# A nanobody against an RNA-binding S4 domain-containing protein

A tryptophan, the only one in the target, sits in a loop near the C-terminus of this bacterial RNA-binding S4 domain-containing protein. It marked one side of the site addressed by a nanobody (VHH). The structures and binding outcomes described here all came from computation, not experiment.

Target sequence: MRLDKYLQVTGLIKRRALANEACKLGLVKVNGVAAKATREVGVDDVIDISLARREMSIKVLQLISGNSLKKTIRHEYFSVLKDVEKTVVDDFWQDNPDE

Starting nanobody: EVQLQASGGGLVQAGGSLRLSCAASGRTGNVATMAWFRQAPGKEREFVTAILLEFGVGSYTDSVKGRFTISRDNAKNTVYLEMNSLKPEDTAVYYCATSSTPSQDDARDLSSYNYWGQGTQVTVSS

Predicted complex (target, then binder):
């Protein structure tokens, strides 16, 4: 399963187009390396995701064959290694990655 | 449908600072990108900056880089444009816009934006 589809099917990123863009921007790493949206997801892969308000890491436990994954069974398919909220001020500023 | 309200414009001396706000309301669930464009008298509307809301990353036109900063509110569909070291060339009506498209490649294209605010006047005097 492609990484962008995996991120959407697991609900880690709401829309597949958003998951694809996150990969283009280097916001998704697989096993510590920035990954393309086309990368095939494998068992034991560690996926790191940088969101505006959260830093997440998950480990793939088993591969997904469907187009969706119920929230109640997600723990059978991946484990959450890290899920922390980013500390922000009332207004936050970010560096521009696009030059 | 999305409604946009831009505010914070005004008259400022060169070298001064202003902060613009753009609040989105209505059916905002599919808003992926919020942007600022500007239009000087007699010129075409031009891209200033955009932010991809889900990831908090932005891009800037070269002429404002290092002087302008786009950011978002933690709790609301509101973005800000912090404008520092203002120049007379920055004088324009500033428009905010939203798109459902998450592509940063399309963020500079006027036709990518579905909803537009009425604009706020920024005037920089010498």
């Amino acid at each position: 399963m492609r990484l962008d589809k995996y991120l959407q099917v697991t609900g880690l990123i709401k829309r597949r187009a958003l998951a694809n863009e996150a990969c283009k921007l280097g916001l998704v790493k697989v096993n510590g390396v920035a990954a393309k949206a086309t990368r095939e997801v494998g068992v034991d892969d560690v996926i790191d995701i940088s969101l505006a308000r959260r830093e997440m890491s998950i480990k793939v436990l088993q591969l997904i064959s469907g187009n969706s994954l119920k929230k109640t069974i997600r723990h059978e398919y991946f484990s959450v290694l890290k899920d922390v909220e980013k500390t922000v001020v009332d207004d936050f500023w970010q560096d521009n990655p696009d030059e | 449908e999305v409604q946009l309200q831009a505010s914070g414009g005004g008259l400022v001396q060169a070298g001064g600072s202003l902060r613009l706000s753009c609040a989105a309301s209505g059916r905002t669930g599919n808003v992926a990108t919020m942007a600022w464009f500007r239009q000087a008298p007699g010129k075409e509307r031009e891209f200033v900056t955009a932010i991809l809301l889900e990831f908090g990353v932005g891009s800037y036109t070269d002429s404002v880089k290092g002087r302008f900063t786009i950011s978002r509110d933690n709790a609301k569909n509101t973005v800000y444009l912090e404008m520092n070291s203002l120049k007379p060339e920055d004088t324009a009506v500033y428009y905010c816009a939203t798109s459902s498209t998450p592509s940063q490649d399309d963020a500079r294209d006027l036709s990518s934006y579905n909803y537009w605010g009425q604009g706020t006047q920024v005037t920089v005097s010498s």

Numbering is sequential along each chain and follows no antibody scheme.

In the starting model, binder F55 in CDR2 lay against a hydrophobic patch formed by target I13, L18, A22, L27 and L51. CDR3 ran along the target helix spanning A17 to L25. In the framework, binder S71 rested on target F92 and the tryptophan, W93, while binder N74 hydrogen-bonded to target R53. A script chose the mutations, all in the binder, and applied them to the best design so far.

## The helix and the hydrophobic patch

Predicted binding to the target after L52F+P102H was sharply reduced. Binder L52 in CDR2 had only grazed target L18, E21 and L25, while P102 in CDR3 had rested on target A17 and L18. The mutant had no reliable pose. Either aromatic ring may have been too large to fit beside the helix.

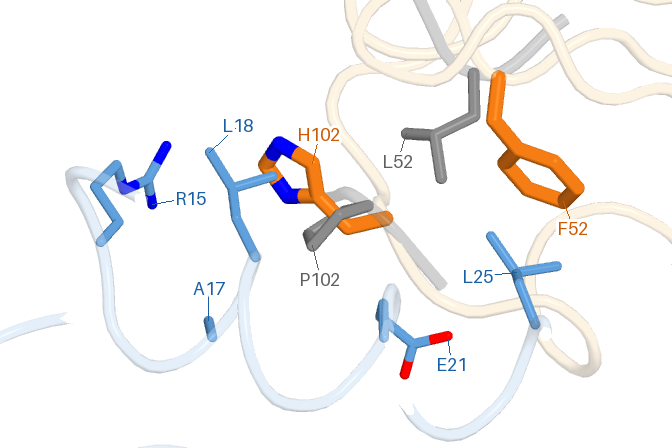
P102H and L52F near target R15, A17, L18, E21 and L25, with old side chains in gray, new ones in orange and target residues in blue. In every panel, a dashed line is a polar contact in that particular model; some don't hold up in repeat predictions, and the text doesn't count them.

S100E+S103K, both in CDR3, likely made a far looser binder than the starting design, according to the prediction. Binder S100 had formed a backbone hydrogen bond with target R15, and S103 had brushed target E21. The new charges looked complementary to those neighbors, yet no dependable complex emerged.

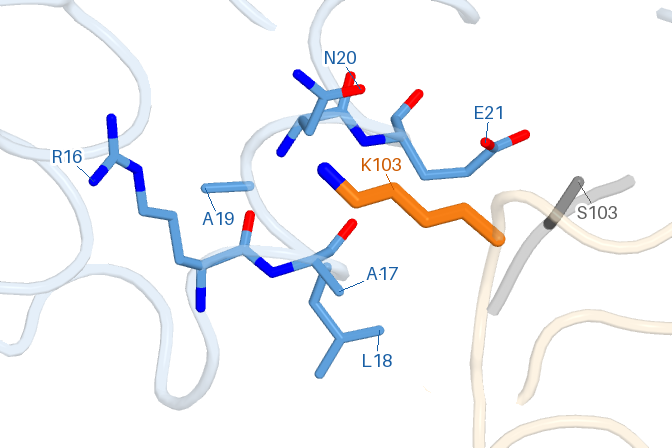
S103K, laid onto the earlier pose, beside target R16 through E21.

The computed result for G56Y+S59Y was weaker binding. In CDR2, G56 had lain at the fringe of target A52, and S59 had no lasting contact. With the tyrosines in place, the pose became uncertain. Glycine allows backbone angles that tyrosine disfavors, so the loop carrying F55 may have been strained.

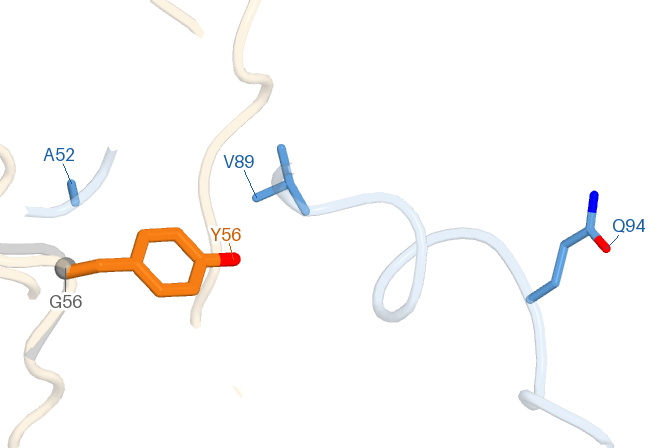
G56Y with target A52, V89 and Q94.

The N30D+P102Y mutant was predicted to associate far less readily than the starting design. N30 in CDR1 had made only glancing contact with target R15, and the mutant could not be placed with confidence. Once again a large ring had replaced the compact proline against target A17 and L18, a plausible cause, although the aspartate may have contributed.

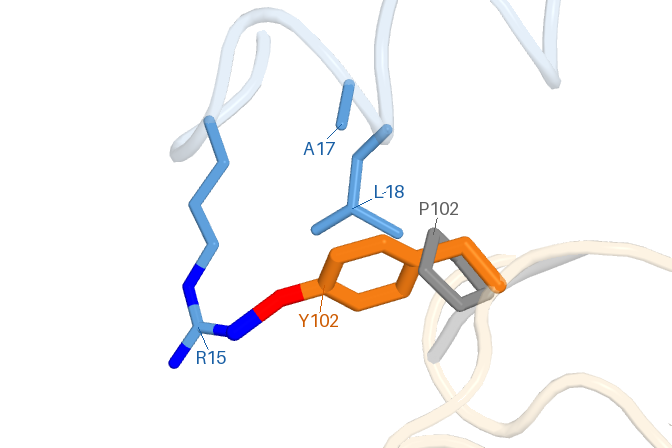
P102Y with target R15, A17 and L18.

Modelled binding after F55V+S103T fell steeply. Binder F55 had spanned the hydrophobic patch, whereas S103 had hardly reached target E21. No convincing pose remained. Valine is probably too short to cover the surface that the phenyl ring did, but the threonine was not tested separately.

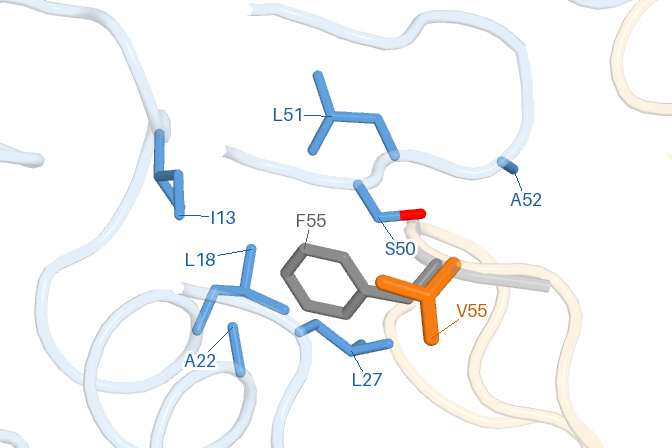
F55V, laid onto the earlier pose, with target I13, L18, A22, L27, S50, L51 and A52.

## Around the target's C-terminal loop

G29D+G58K was predicted to make a far tighter binder. Neither glycine had held a steady contact. D29 in CDR1 only skimmed target K14, but K58 in CDR2 formed a salt bridge with target D90, made backbone-to-backbone hydrogen bonds with D91 and W93, and lay against F92. The pose shifted: binder V57 left target L27 for L25 and W93, and binder S59 also met W93.

A lysine suits this acidic loop, and the contacts point to K58 as the larger contributor, though no mutant separated the pair. Both mutations were carried forward in the new best design so far.

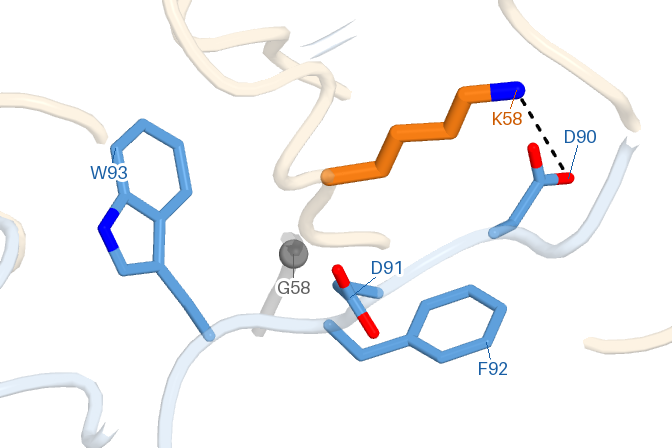
G58K with target D90, D91, F92 and W93.

For S100D+Q104K in CDR3, computed binding was essentially unaltered. Binder D100 kept the backbone hydrogen bond to target R15. Q104 had made a backbone hydrogen bond to target E21 and leaned on W93 and Q94. K104 retained the E21 and W93 contacts and hydrogen-bonded to the backbone of Q94. Binder N30 gained a backbone hydrogen bond to R15, and binder T33 reached W93. These additions brought no net benefit, and the pair was dropped.

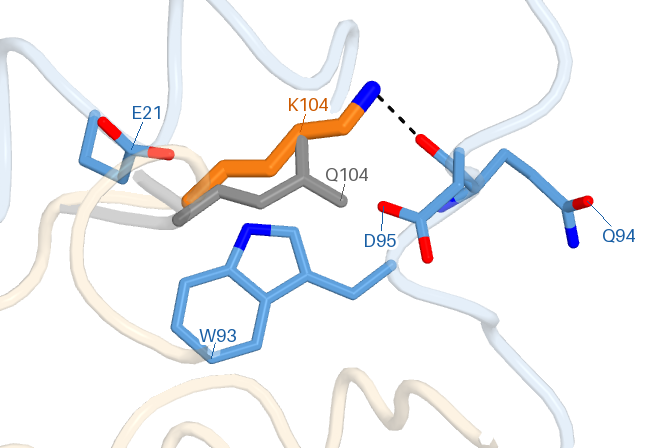
Q104K with target E21, W93, Q94 and D95.

The S100D+Q104L mutant was expected to associate about as readily as the best design so far. The backbone bonds to target R15 and E21 survived, as might be expected of bonds that use the main chain, and binder N30 again bonded to R15. In a shifted pose, L104 lay on target L25 instead of W93 and Q94. Binder V57 and S59 lost W93, and P102 lost a contact with E21. Gains and losses may have cancelled, and this pair was also set aside.

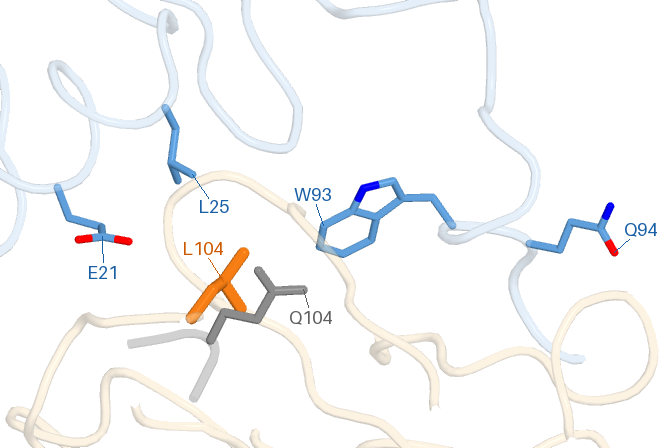
Q104L with target E21, L25, W93 and Q94.

Predicted binding after L52G+Q104N dropped sharply, and no trustworthy pose was found. In the best design so far, binder L52 and Q104 both touched target W93. Glycine removed the leucine side chain and could have loosened CDR2, while asparagine shortened the reach of position 104. Since 104 had accepted lysine and leucine, the glycine seemed the likelier cause.

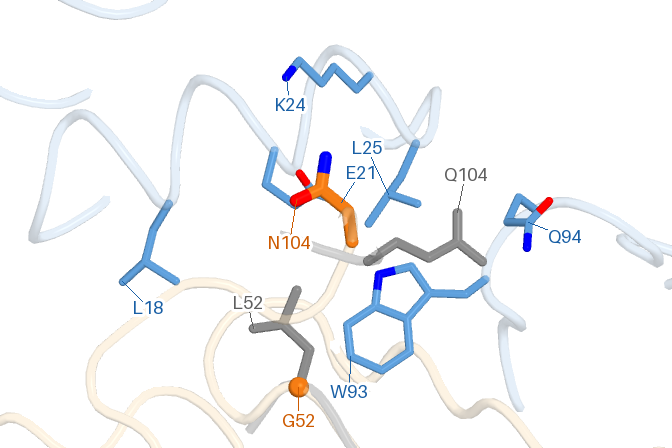
Q104N and L52G, laid onto the earlier pose, with target L18, E21, K24, L25, W93 and Q94.

V57R+P102F was modelled as a much looser binder than the best design so far. Binder V57 had nestled among target L25, D91, F92 and W93, and P102 against A17, L18 and E21. The mutant lacked a well-defined pose. Arginine may have been too long and polar for the valine's largely hydrophobic niche, and phenylalanine too bulky for the proline's place.

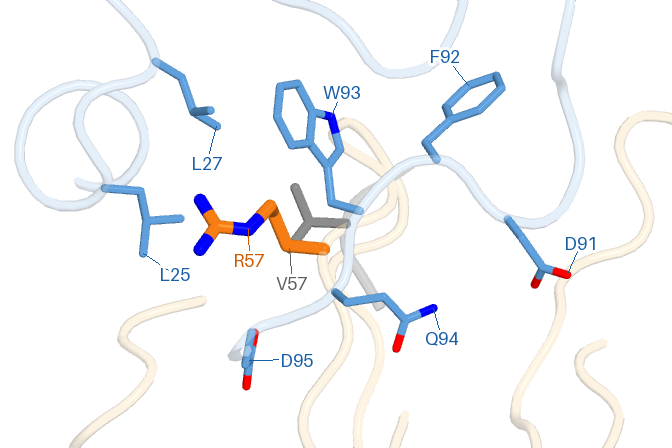
V57R with target L25, L27 and D91 through D95.

## The CDR2 tip and the helix face

The calculation for E54D+F55V gave much weaker binding. Binder E54 in CDR2 had shared a backbone-to-backbone hydrogen bond with target A52, next to F55 on the patch. Aspartate could in principle keep that bond, but the model settled on no clear pose. F55V had now fared badly with different partners, which suggested that the ring mattered.

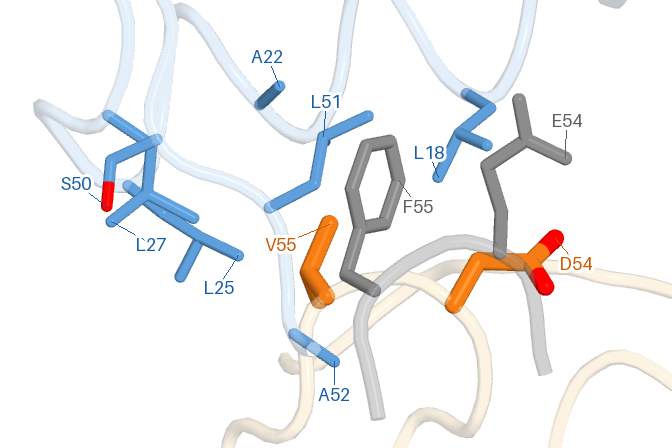
F55V and E54D with target L18, A22, L25, L27, S50, L51 and A52.

The E54L+S112I mutant was predicted to associate more readily than the best design so far. Binder L54 kept the backbone bond to target A52 and added side-chain packing against L18 and L51. Position 112 in CDR3 had no steady contact before or after. As the pose shifted, binder F55 gave up target I13 and gained E21 and L25, framework T69 met F92, and V57 and S59 lost W93.

Replacing a carboxylate with leucine beside a hydrophobic patch is the natural explanation, although an indirect effect of I112 cannot be excluded. Both mutations were kept.

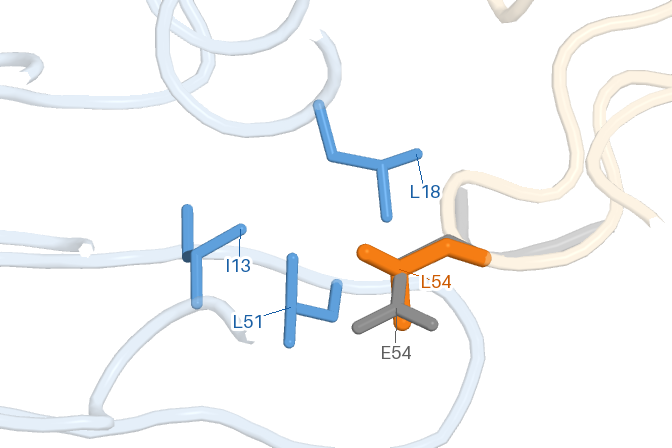
E54L, with the old binder laid onto the new pose, beside target I13, L18 and L51.

Computed binding after S100E+Q104Y improved further, and this became the best design so far. Binder E100 held the same backbone bond to target R15 as the serine. Y104, like the glutamine in the preceding pose, made a backbone bond to target E21 and lay on L25. Binder T69 lost F92.

The contacts did not explain the gain. Tyrosine may cover L25 more fully, or glutamate may suit the positive charge near R15, though no salt bridge appeared and aspartate had brought no evident benefit. The result also shifted suspicion for the earlier S100E+S103K loss toward the lysine, allowing for the different background.

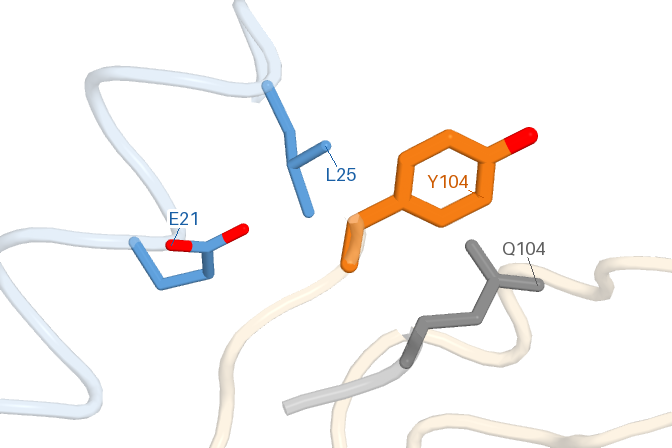
Q104Y with target E21 and L25.

L52Y+P102I likely made a far looser binder than the best design so far, by the model's estimate. Binder L52 had been in marginal contact with target E21 and L25, and P102 had still rested on A17 and L18. No reliable pose was obtained. Even a nonaromatic replacement for proline fared badly in this pairing, so its backbone rigidity may matter as well as its size.

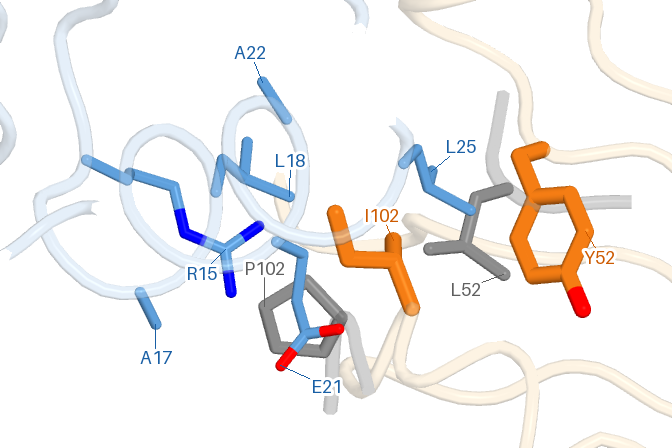
P102I and L52Y with target R15, A17, L18, E21, A22 and L25.

Computed for N30A+S103F was a steep loss of binding, with no dependable pose. Binder N30 had been making a backbone hydrogen bond to target R15, and S103 had remained just within reach of E21. Alanine may have altered the shape of CDR1, or phenylalanine may have crowded the helix.

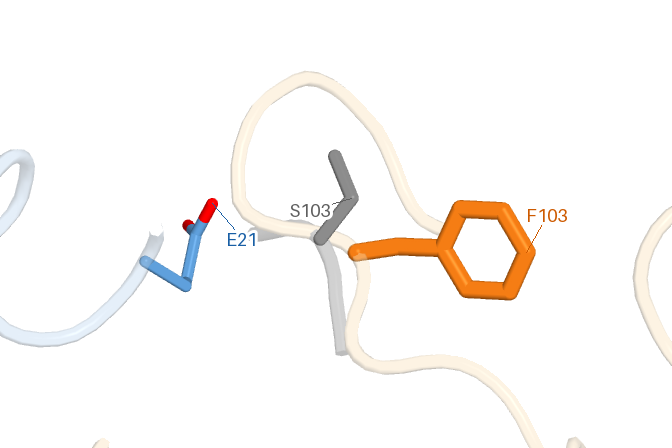
S103F, laid onto the earlier pose, beside target E21.

The L53Q+S103G mutant was predicted to associate far less readily than the best design so far, and its placement was uncertain. Binder L53 in CDR2 had scarcely touched target A52, and S103 scarcely touched E21. Such light contacts did not account for the loss, but both residues may help hold their loops in shape.

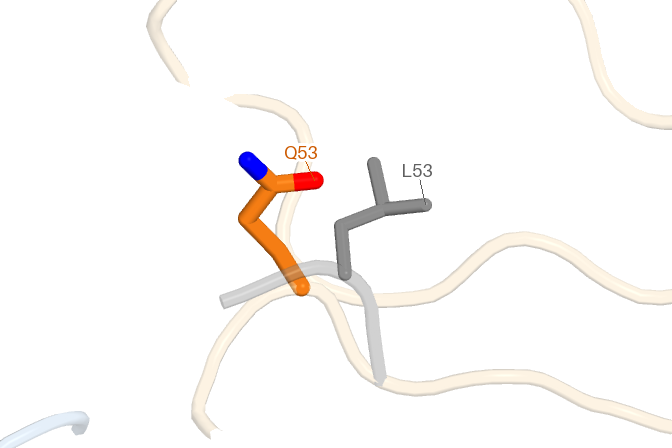
L53Q, laid onto the earlier pose, with no target residue close enough to be drawn.

## The resulting interface

The best design overall carried G29D+E54L+G58K+S100E+Q104Y+S112I. It was predicted to bind far better than the starting nanobody, with a confidently modelled interface.

Final sequence: EVQLQASGGGLVQAGGSLRLSCAASGRTDNVATMAWFRQAPGKEREFVTAILLLFGVKSYTDSVKGRFTISRDNAKNTVYLEMNSLKPEDTAVYYCATSETPSYDDARDLSIYNYWGQGTQVTVSS

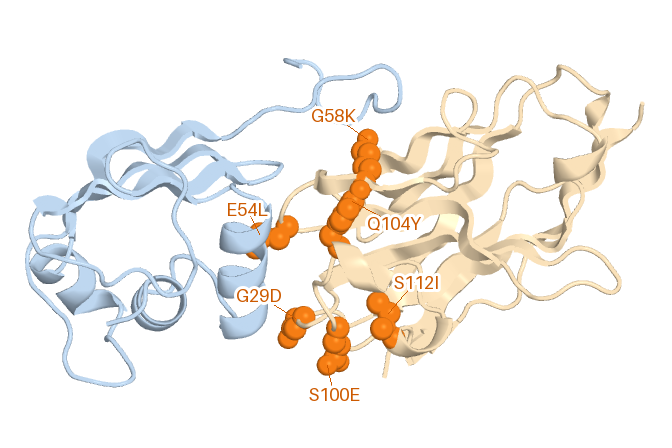
The whole final complex, with the target in pale blue, the binder in pale orange and side chains that differ from the start as orange spheres.

In the final model, framework R19 and Y80 lay on target F92 and W93, respectively, and binder N74 still hydrogen-bonded to target R53. The K58 salt bridge was no longer among the main contacts, so the way the binder engaged the C-terminal loop was less certain than its hold on the patch.

## What the target wants

The predictions favored hydrophobic coverage of target L18, A22, L25, L27 and L51, supplied by an aromatic ring at binder position 55 and a leucine at 54. They also favored backbone hydrogen bonds from binder 54 to target A52, from 30 and 100 to R15, and from 104 to E21, with proline at 102 against A17 and L18. Positions 100 and 104 tolerated several side chains, and glutamate with tyrosine did best. Lysine at 58, introduced with aspartate at 29, suited the acidic C-terminal loop in at least one pose.

The predictions disfavored shrinking F55, replacing P102, and changing L52 or S103 despite their light final contacts. Mutants with bulky residues at 56, 57 or 59, or with substitutions at 30 or 53, also lost ground. Because every mutation came paired with another, these are cautions about combinations, strongest where a position fared badly with several different partners.